Client: The target is a BolA family transcriptional regulator from Gammaproteobacteria, and the binder is an antibody Fv.

Target sequence: MLSETVKRRIQEALPDAAITIKGEGCSLEALVISEAFAGKSRIQQHRMVMERVKDLIASGELHALSVTTYTPEDWAGRGRE

Starting design: VH: QVQLQESGPGLVKPSETLSLTCTVSGFSIAAGQLHWVRQAPGKGLEWLGVILDPRNGIYNTPFTSRLTISVDTSKNQFSLKLSSVTAADTAVYYCARLVSDDGDHWGQGTLVTVSS VL: EIVLTQSPDFQSVTPKEKVTITCRASQSVRNDLHWYQQKPDQSPKLLIKHASTLQSGIPSRFSGSGSGTDFTLTINSLEAEDAATYYCQQDSSSPITFGQGTKLEIK

The predicted pose of the binder on its target:
């Protein structure tokens, strides 16, 4: 339920994103793949995602969200760290 | 109202570790993107790093071997440790929330002097 | 890393005059260029984000323009309280970098 809410919030802001949510309970991890990240830094990309759920974190419903972002192009060519 | 307050020792001896804490109110640090920025006396602003979320952070390249930024979400605090300091590390240290939808927020800054 | 070069480093200005400060990036930062004001013994304060978006509570005499590599902060009728150091900052690429600063003083 919480993971579905988090995914929906991100998806509404990034309609074409591929979103994977992992974890149980209130501390989750998100992988977000979107063309909207093109030309943006990791700091900017992370902000685009985290701003969608900041009220859930403020209320305590979501304790933490860790976010990893890629463009589709970067995801397809992903190297090890 | 978002408020940030730096705290820690104002004097650190060379070769020791500089340690500062930022206490945050009106904003959950679990929502991320809290930065450390410093300013040497009479000089410009230098970005040290950011905690994006509890698992992810980015450090400025010159500091990657000496700098640790950590979070304590239960206390709504985040911290900076800078090891092996020299006089070049004398500066006012700011914790900050830089550009966001809600604007920016900075602590008042704390001067740390590195001296014998 | 992206180097931001401000011009001038220092300017002494008369009240009511128009002041222009430039920031040049070593490579494109698109519109991810932000302007801060810092008064003596105070923390920096965001004036303009994303090149041209004026922040709440900032007087309308401040404006910003530019994109890519060349950006301008304008104070359209300088007031005594505008004496400060001004910094540009980019977050288009990591690491975040600031310009070296432009100090404005009142004649």
């Amino acid at each position: 339920m919480l993971s579905e809410t988090v995914k929906r919030r991100i998806q509404e802001a990034l309609p074409d994103a591929a979103i994977t949510i992992k974890g149980e309970g209130c501390s989750l991890e998100a992988l977000v793949i979107s063309e909207a990240f093109a030309g943006k830094s990791r700091i900017q990309q992370h902000r685009m995602v985290m701003e969608r759920v900041k009220d859930l974190i403020a209320s305590g419903e979501l304790h933490a969200l860790s976010v990893t972002t890629y463009t589709p192009e970067d995801w397809a060519g992903r190297g090890r760290e | 109202q978002v408020q940030l307050q730096e705290s820690g020792p104002g004097l650190v001896k060379p070769s020791e570790t500089l340690s500062l804490t930022c206490t945050v109110s009106g904003f959950s640090i679990a929502a991320g993107q809290l930065h450390w920025v410093r300013q040497a006396p009479g000089k410009g602003l230098e970005w040290l790093g950011v905690i994006l979320d509890p698992r992810n952070g980015i450090y400025n390249t010159p500091f990657t071997s000496r700098l640790t930024i950590s979070v304590d979400t239960s206390k709504n605090q985040f911290s900076l440790k800078l090891s092996s300091v020299t006089a070049a590390d004398t500066a006012v240290y700011y914790c900050a929330r830089l550009v966001s939808d809600d604007g920016d927020h900075w602590g008042q800054g704390t001067l740390v002097t590195v001296s014998s | 890393e992206i180097v931001l070069t401000q011009s001038p480093d220092f300017q002494s200005v008369t009240p009511k005059e128009k002041v222009t400060i430039t920031c040049r990036a070593s490579q494109s930062v698109r519109n991810d260029l932000h302007w801060y004001q810092q008064k003596p013994d105070q923390s920096p304060k965001l004036l303009i984000k994303h090149a041209s978006t004026l922040q709440s509570g900032i007087p309308s005499r401040f404006s910003g323009s530019g994109s890519g590599t060349d950006f301008t902060l304008t104070i359209n009728s300088l007031e005594a309280e505008d004496a400060a150091t001004y910094y540009c900052q980019q977050d288009s690429s990591s690491p975040i970098t600031f310009g070296q600063g432009t100090k404005l003083e009142i004649k």

Where is the site?

Consultant: It spans a helical face, including I43, H46, R47 and E51, neighbouring loops, and strand residues E29 and A64 to V67. Every structure and outcome here is computed, not measured. Antibody residues are marked heavy or light, and unmarked ones are the target's. Numbering runs sequentially along each chain.

Client: Taking the start as our working design, what does heavy L52S do?

Consultant: This CDR-H2 leucine rests against I43 and H46, and its backbone hydrogen-bonds to H46. With serine, predicted affinity falls sharply. No reliable pose emerges, which suggests that the leucine's nonpolar bulk helps seat the loop.

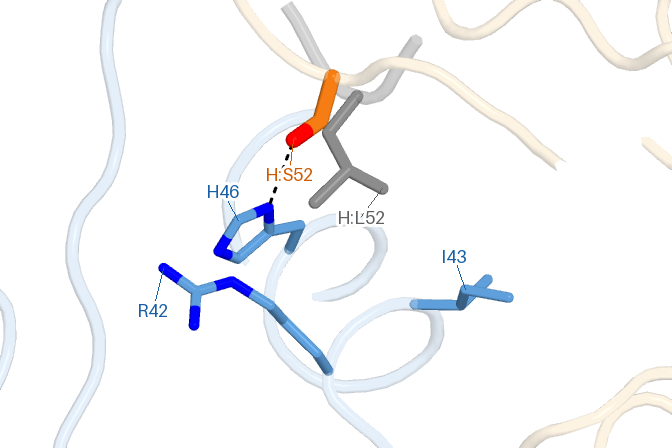
Heavy L52S, with the old side chain gray, the new one orange, and target residues R42, I43 and H46 blue. These views use one predicted model apiece and draw its polar contacts as dashes; the text counts only contacts that most of the models share.

Client: And heavy Q33G + light R30S?

Consultant: Heavy Q33 hydrogen-bonds to H46 and the I43 backbone and touches R47; light R30 bonds to the G39 backbone. The mutant scores about level with the working design. Neither new residue holds a contact, and CDR-H2 loses bonds to H46, so these interactions appear dispensable here.

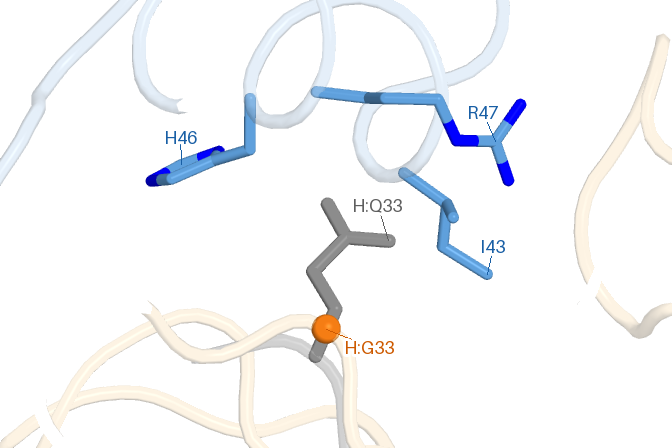
Heavy Q33G beside I43, H46 and R47.

Client: What about heavy S28Y + heavy R55Y?

Consultant: Heavy S28 grazes I57, while heavy R55 forms a salt bridge with E29 and lies against S66. Predicted affinity falls. Heavy Y28 leans on I57, but heavy Y55 finds no lasting partner. Losing the charge pair is a plausible cause, though either replacement could contribute.

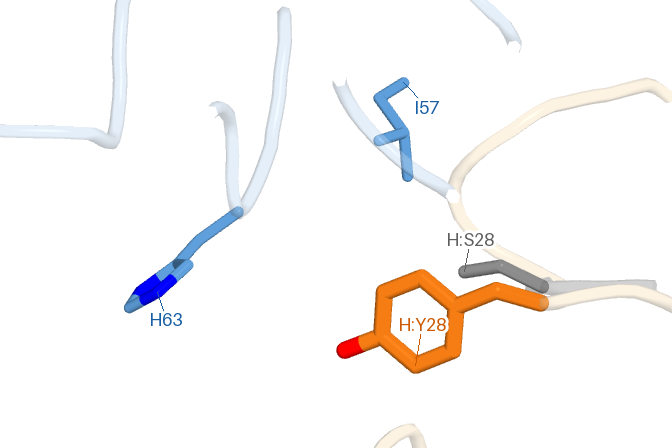
Heavy S28Y with I57 and H63.

Client: How does heavy L52F + heavy D53E fare?

Consultant: Beside the leucine on I43 and H46, heavy D53 hydrogen-bonds to H46, S66 and the V67 backbone. This mutant scores below the working design. The phenylalanine touches only H46, the glutamate retains just the V67 bond among those, and heavy R55 loses its salt bridge. The larger side chains probably shift the loop.

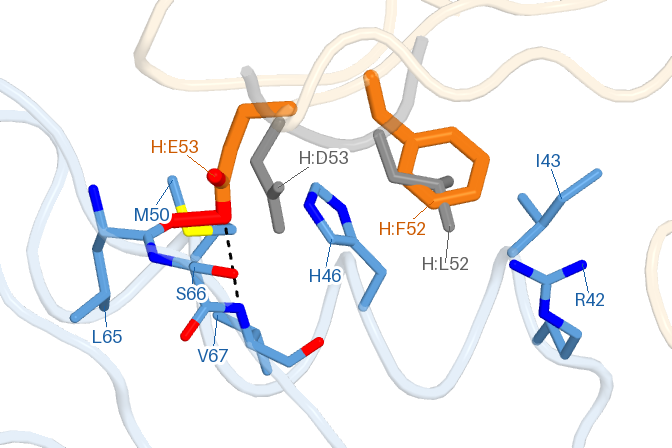
Heavy L52F + heavy D53E among I43, H46, S66 and V67.

Client: And heavy A30Y + light R30M?

Consultant: Heavy A30 skims M50, I57 and H63, and light R30 has its G39 bond. Predicted affinity hardly moves. The tyrosine settles against H63 and A64, while the methionine only brushes G39. Gain and loss may cancel, or both may be minor.

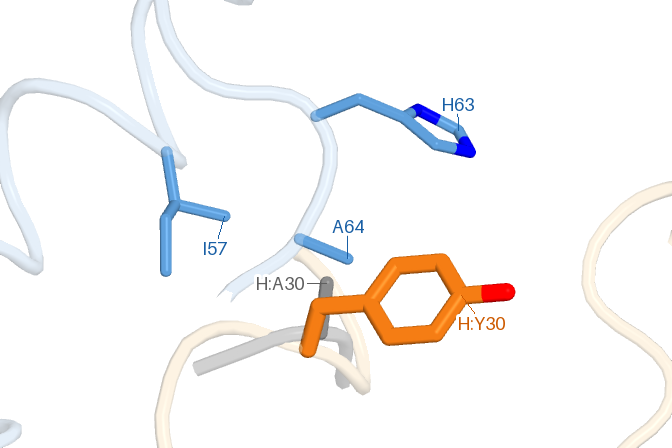
Heavy A30Y near I57, H63 and A64.

Client: What happens with heavy L52I + heavy N56G?

Consultant: The leucine sits on I43 and H46, and the asparagine bonds to the V67 backbone. The pair scores far below the working design. Isoleucine meets R42 and H46, glycine holds nothing, and heavy D53 loses touch with H46 and L65. Branching near the backbone, added flexibility, or both may distort CDR-H2.

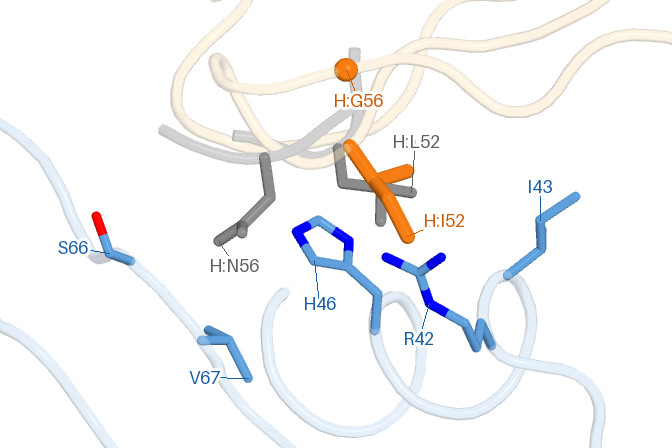
Heavy L52I + heavy N56G with R42, I43, H46 and V67.

Client: What of light D32H?

Consultant: The aspartate hydrogen-bonds to Q44. With histidine, predicted affinity falls. The ring still bonds to Q44 and also presses against it, but the heavy chain loses bonds to H46 and the salt bridge from heavy D102 to K54. Accommodating the ring may nudge the whole interface.

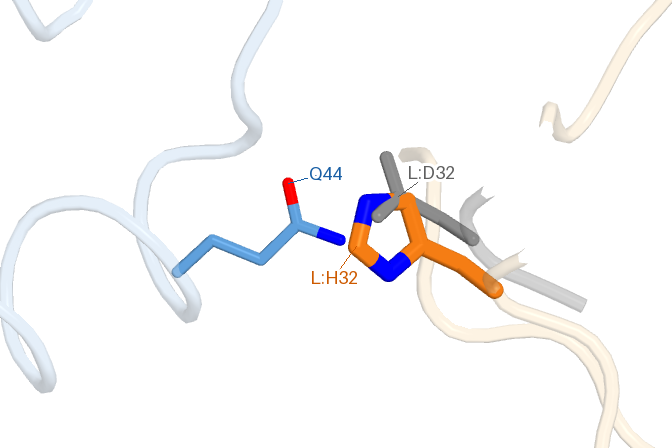
Light D32H next to Q44.

Client: And heavy A31V + light R30Y?

Consultant: Heavy A31 touches I57, and light R30 bonds to G39. Predicted affinity is essentially unchanged. Valine reaches M50 and K54 too, and tyrosine lies against G39, but heavy D53 lets go of L65 and S66. One patch seems to be traded for another.

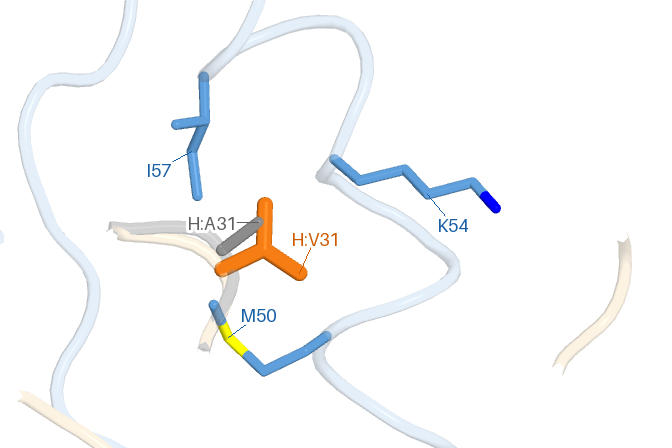
Heavy A31V with M50, K54 and I57.

Client: What does heavy S28M do?

Consultant: The serine makes only glancing contact with I57. The mutant scores below the working design. Methionine covers I57 and A58, while heavy D53 loses contacts with H46, L65 and S66. Similar losses are tolerated in other mutants, so the contacts don't fully explain this.

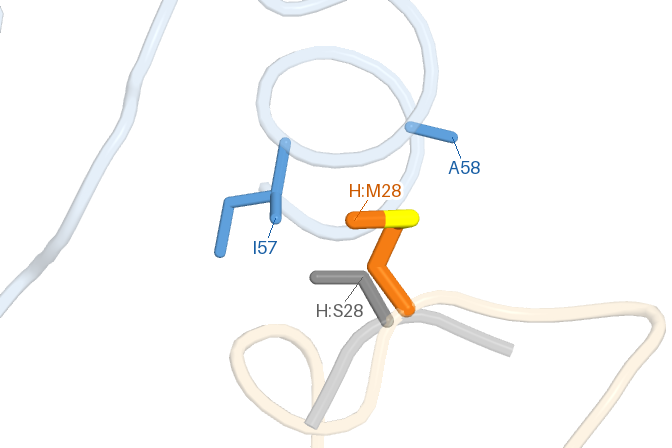
Heavy S28M beside I57 and A58.

Client: How about heavy I58T + light S92N?

Consultant: Heavy I58 rests on R42 and I43; light S92 skims G39 to S41 and Q44. Here predicted affinity falls. The asparagine gains a backbone bond to S41, but the smaller, more polar threonine loses both partners. The lost packing may outweigh the new bond.

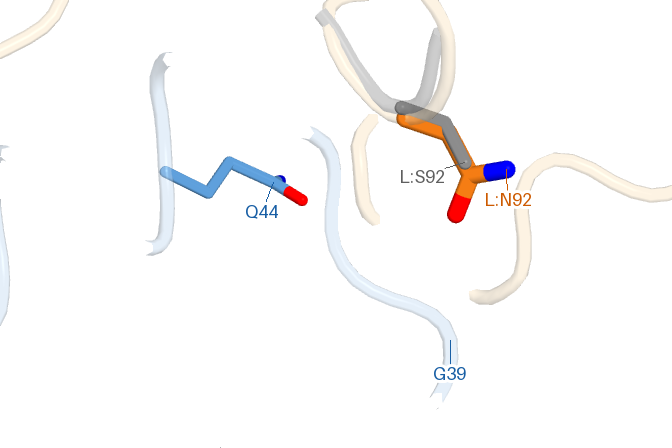
Light S92N near G39 and Q44.

Client: And heavy D53S alone?

Consultant: That aspartate links H46 to the strand from L65 to V67. Serine scores below it. The new residue has no stable contact, heavy L52 leaves I43, and heavy R55 loses its bridge to E29. The aspartate probably positions its neighbours, which glutamate may also fail to do.

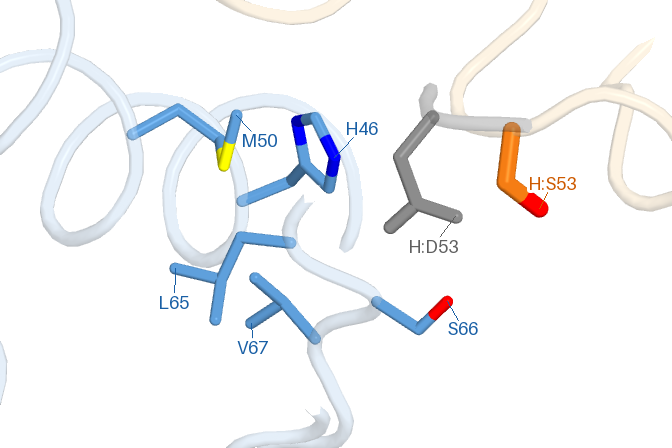
Heavy D53S with H46, L65, S66 and V67.

Client: What comes of heavy V99L?

Consultant: This CDR-H3 valine bonds to R47 through its backbone. Predicted affinity rises, and the mutant replaces the start as the working design. Leucine itself only brushes R47, but heavy L52 reaches R42 and the heavy D101 backbone bonds to E51, while heavy N56 releases V67. The benefit may be indirect, through altered seating.

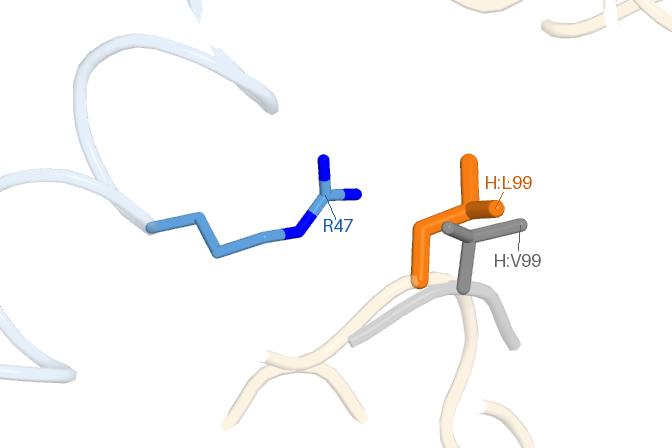
Heavy V99L beside R47.

Client: And heavy I29V + heavy D101E?

Consultant: Heavy I29 has no regular target contact. Heavy D101 forms a salt bridge with R52 and touches the like-charged E51. The mutant scores above the working design, so both replacements are kept. Valine also makes no contact, and glutamate keeps both neighbours without the backbone bond to E51. The contacts leave this gain unexplained.

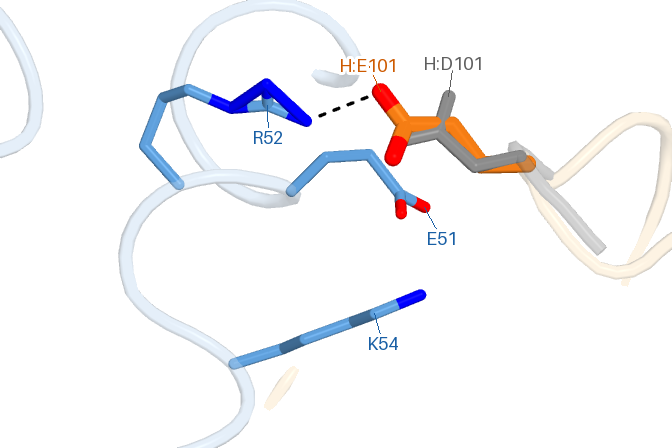
Heavy D101E with E51, R52 and K54.

Client: What about heavy Q33E + light S92R?

Consultant: The glutamine bonds to I43 and H46 and touches R47, and the serine skims the loop around K40. Predicted affinity falls. Glutamate swaps those bonds for a salt bridge with R47. Arginine bonds to the G39 and S41 backbones but approaches K40, and light R30 loses its G39 bond. Repulsion from K40 or a partly buried glutamate could be responsible.

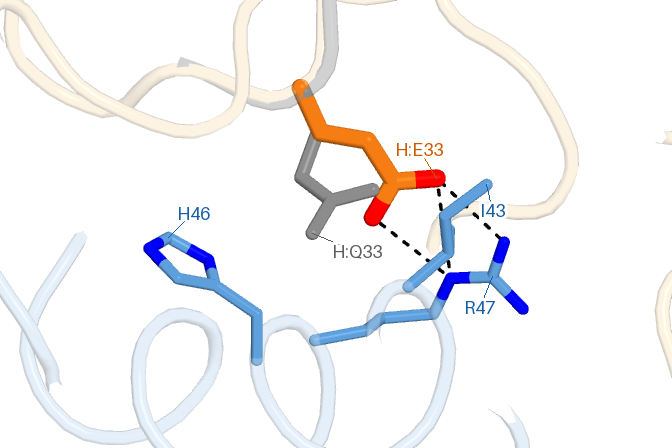
Heavy Q33E among I43, H46 and R47.

Client: And heavy P54I + heavy G57T?

Consultant: The proline grazes A64 and L65, and the glycine has no consistent partner. This mutant scores above the working design and takes its place. Isoleucine packs against A64, while threonine stays off the target. Heavy L52 and heavy N56 engage R42, and heavy L99 meets R47, although heavy D53 loses its S66 bond. Better packing or a reshaped loop may be the cause, but neither replacement is isolated.

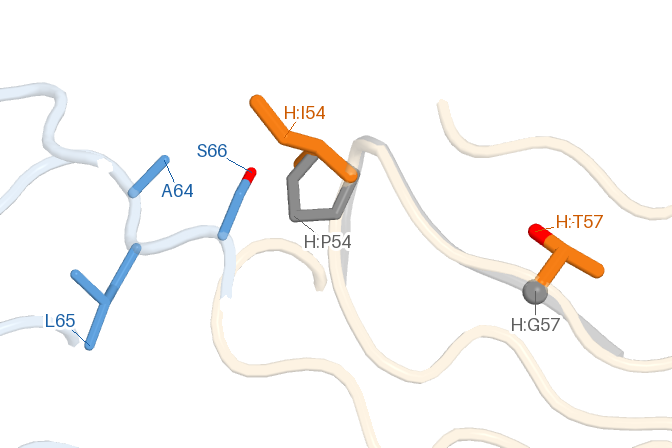
Heavy P54I + heavy G57T with A64, L65 and S66.

Client: Which design is best overall?

Consultant: That one, which scores far above the start. It carries I29V + P54I + G57T + V99L + D101E, all in the heavy chain.

Final design: VH: QVQLQESGPGLVKPSETLSLTCTVSGFSVAAGQLHWVRQAPGKGLEWLGVILDIRNTIYNTPFTSRLTISVDTSKNQFSLKLSSVTAADTAVYYCARLLSEDGDHWGQGTLVTVSS VL: EIVLTQSPDFQSVTPKEKVTITCRASQSVRNDLHWYQQKPDQSPKLLIKHASTLQSGIPSRFSGSGSGTDFTLTINSLEAEDAATYYCQQDSSSPITFGQGTKLEIK

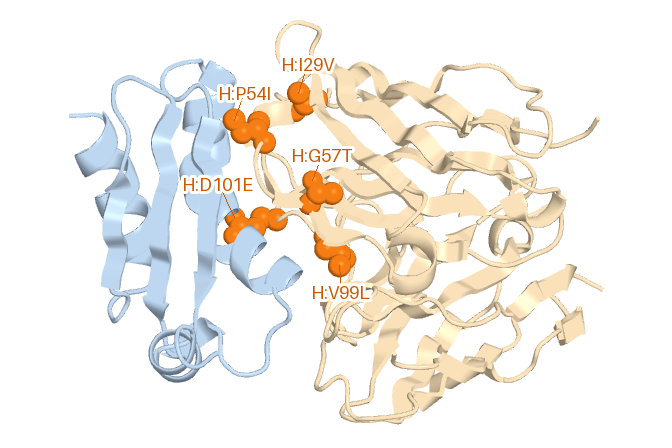
The final complex, with the target pale blue, the binder pale orange, and side chains that differ from the start as orange spheres.

Client: So what does this target want from a binder?

Consultant: The predictions favor a closely fitted CDR-H2 spanning helix and strand. That means leucine at heavy 52 against R42, I43 and H46, aspartate at heavy 53 between H46 and V67, and, on evidence from paired replacements, arginine at heavy 55 facing E29, asparagine at heavy 56, and isoleucines at heavy 54 and 58.

Along the charged helical face, they favor leucine at heavy 99 beside R47 and aspartate over histidine at light 32 by Q44. The best model also pairs light D91 with R47, heavy R97 with E51, heavy E101 with R52, and heavy D102 with K54, though none of these is varied alone.

They disfavor serine at heavy 52 or 53, enlarging those two together, bulk at heavy 28, and possibly positive charge near K40. Light 30 and heavy 30 and 31 appear tolerant. A new contact often comes without any rise in predicted affinity, so judge each replacement by what the rest of the interface keeps.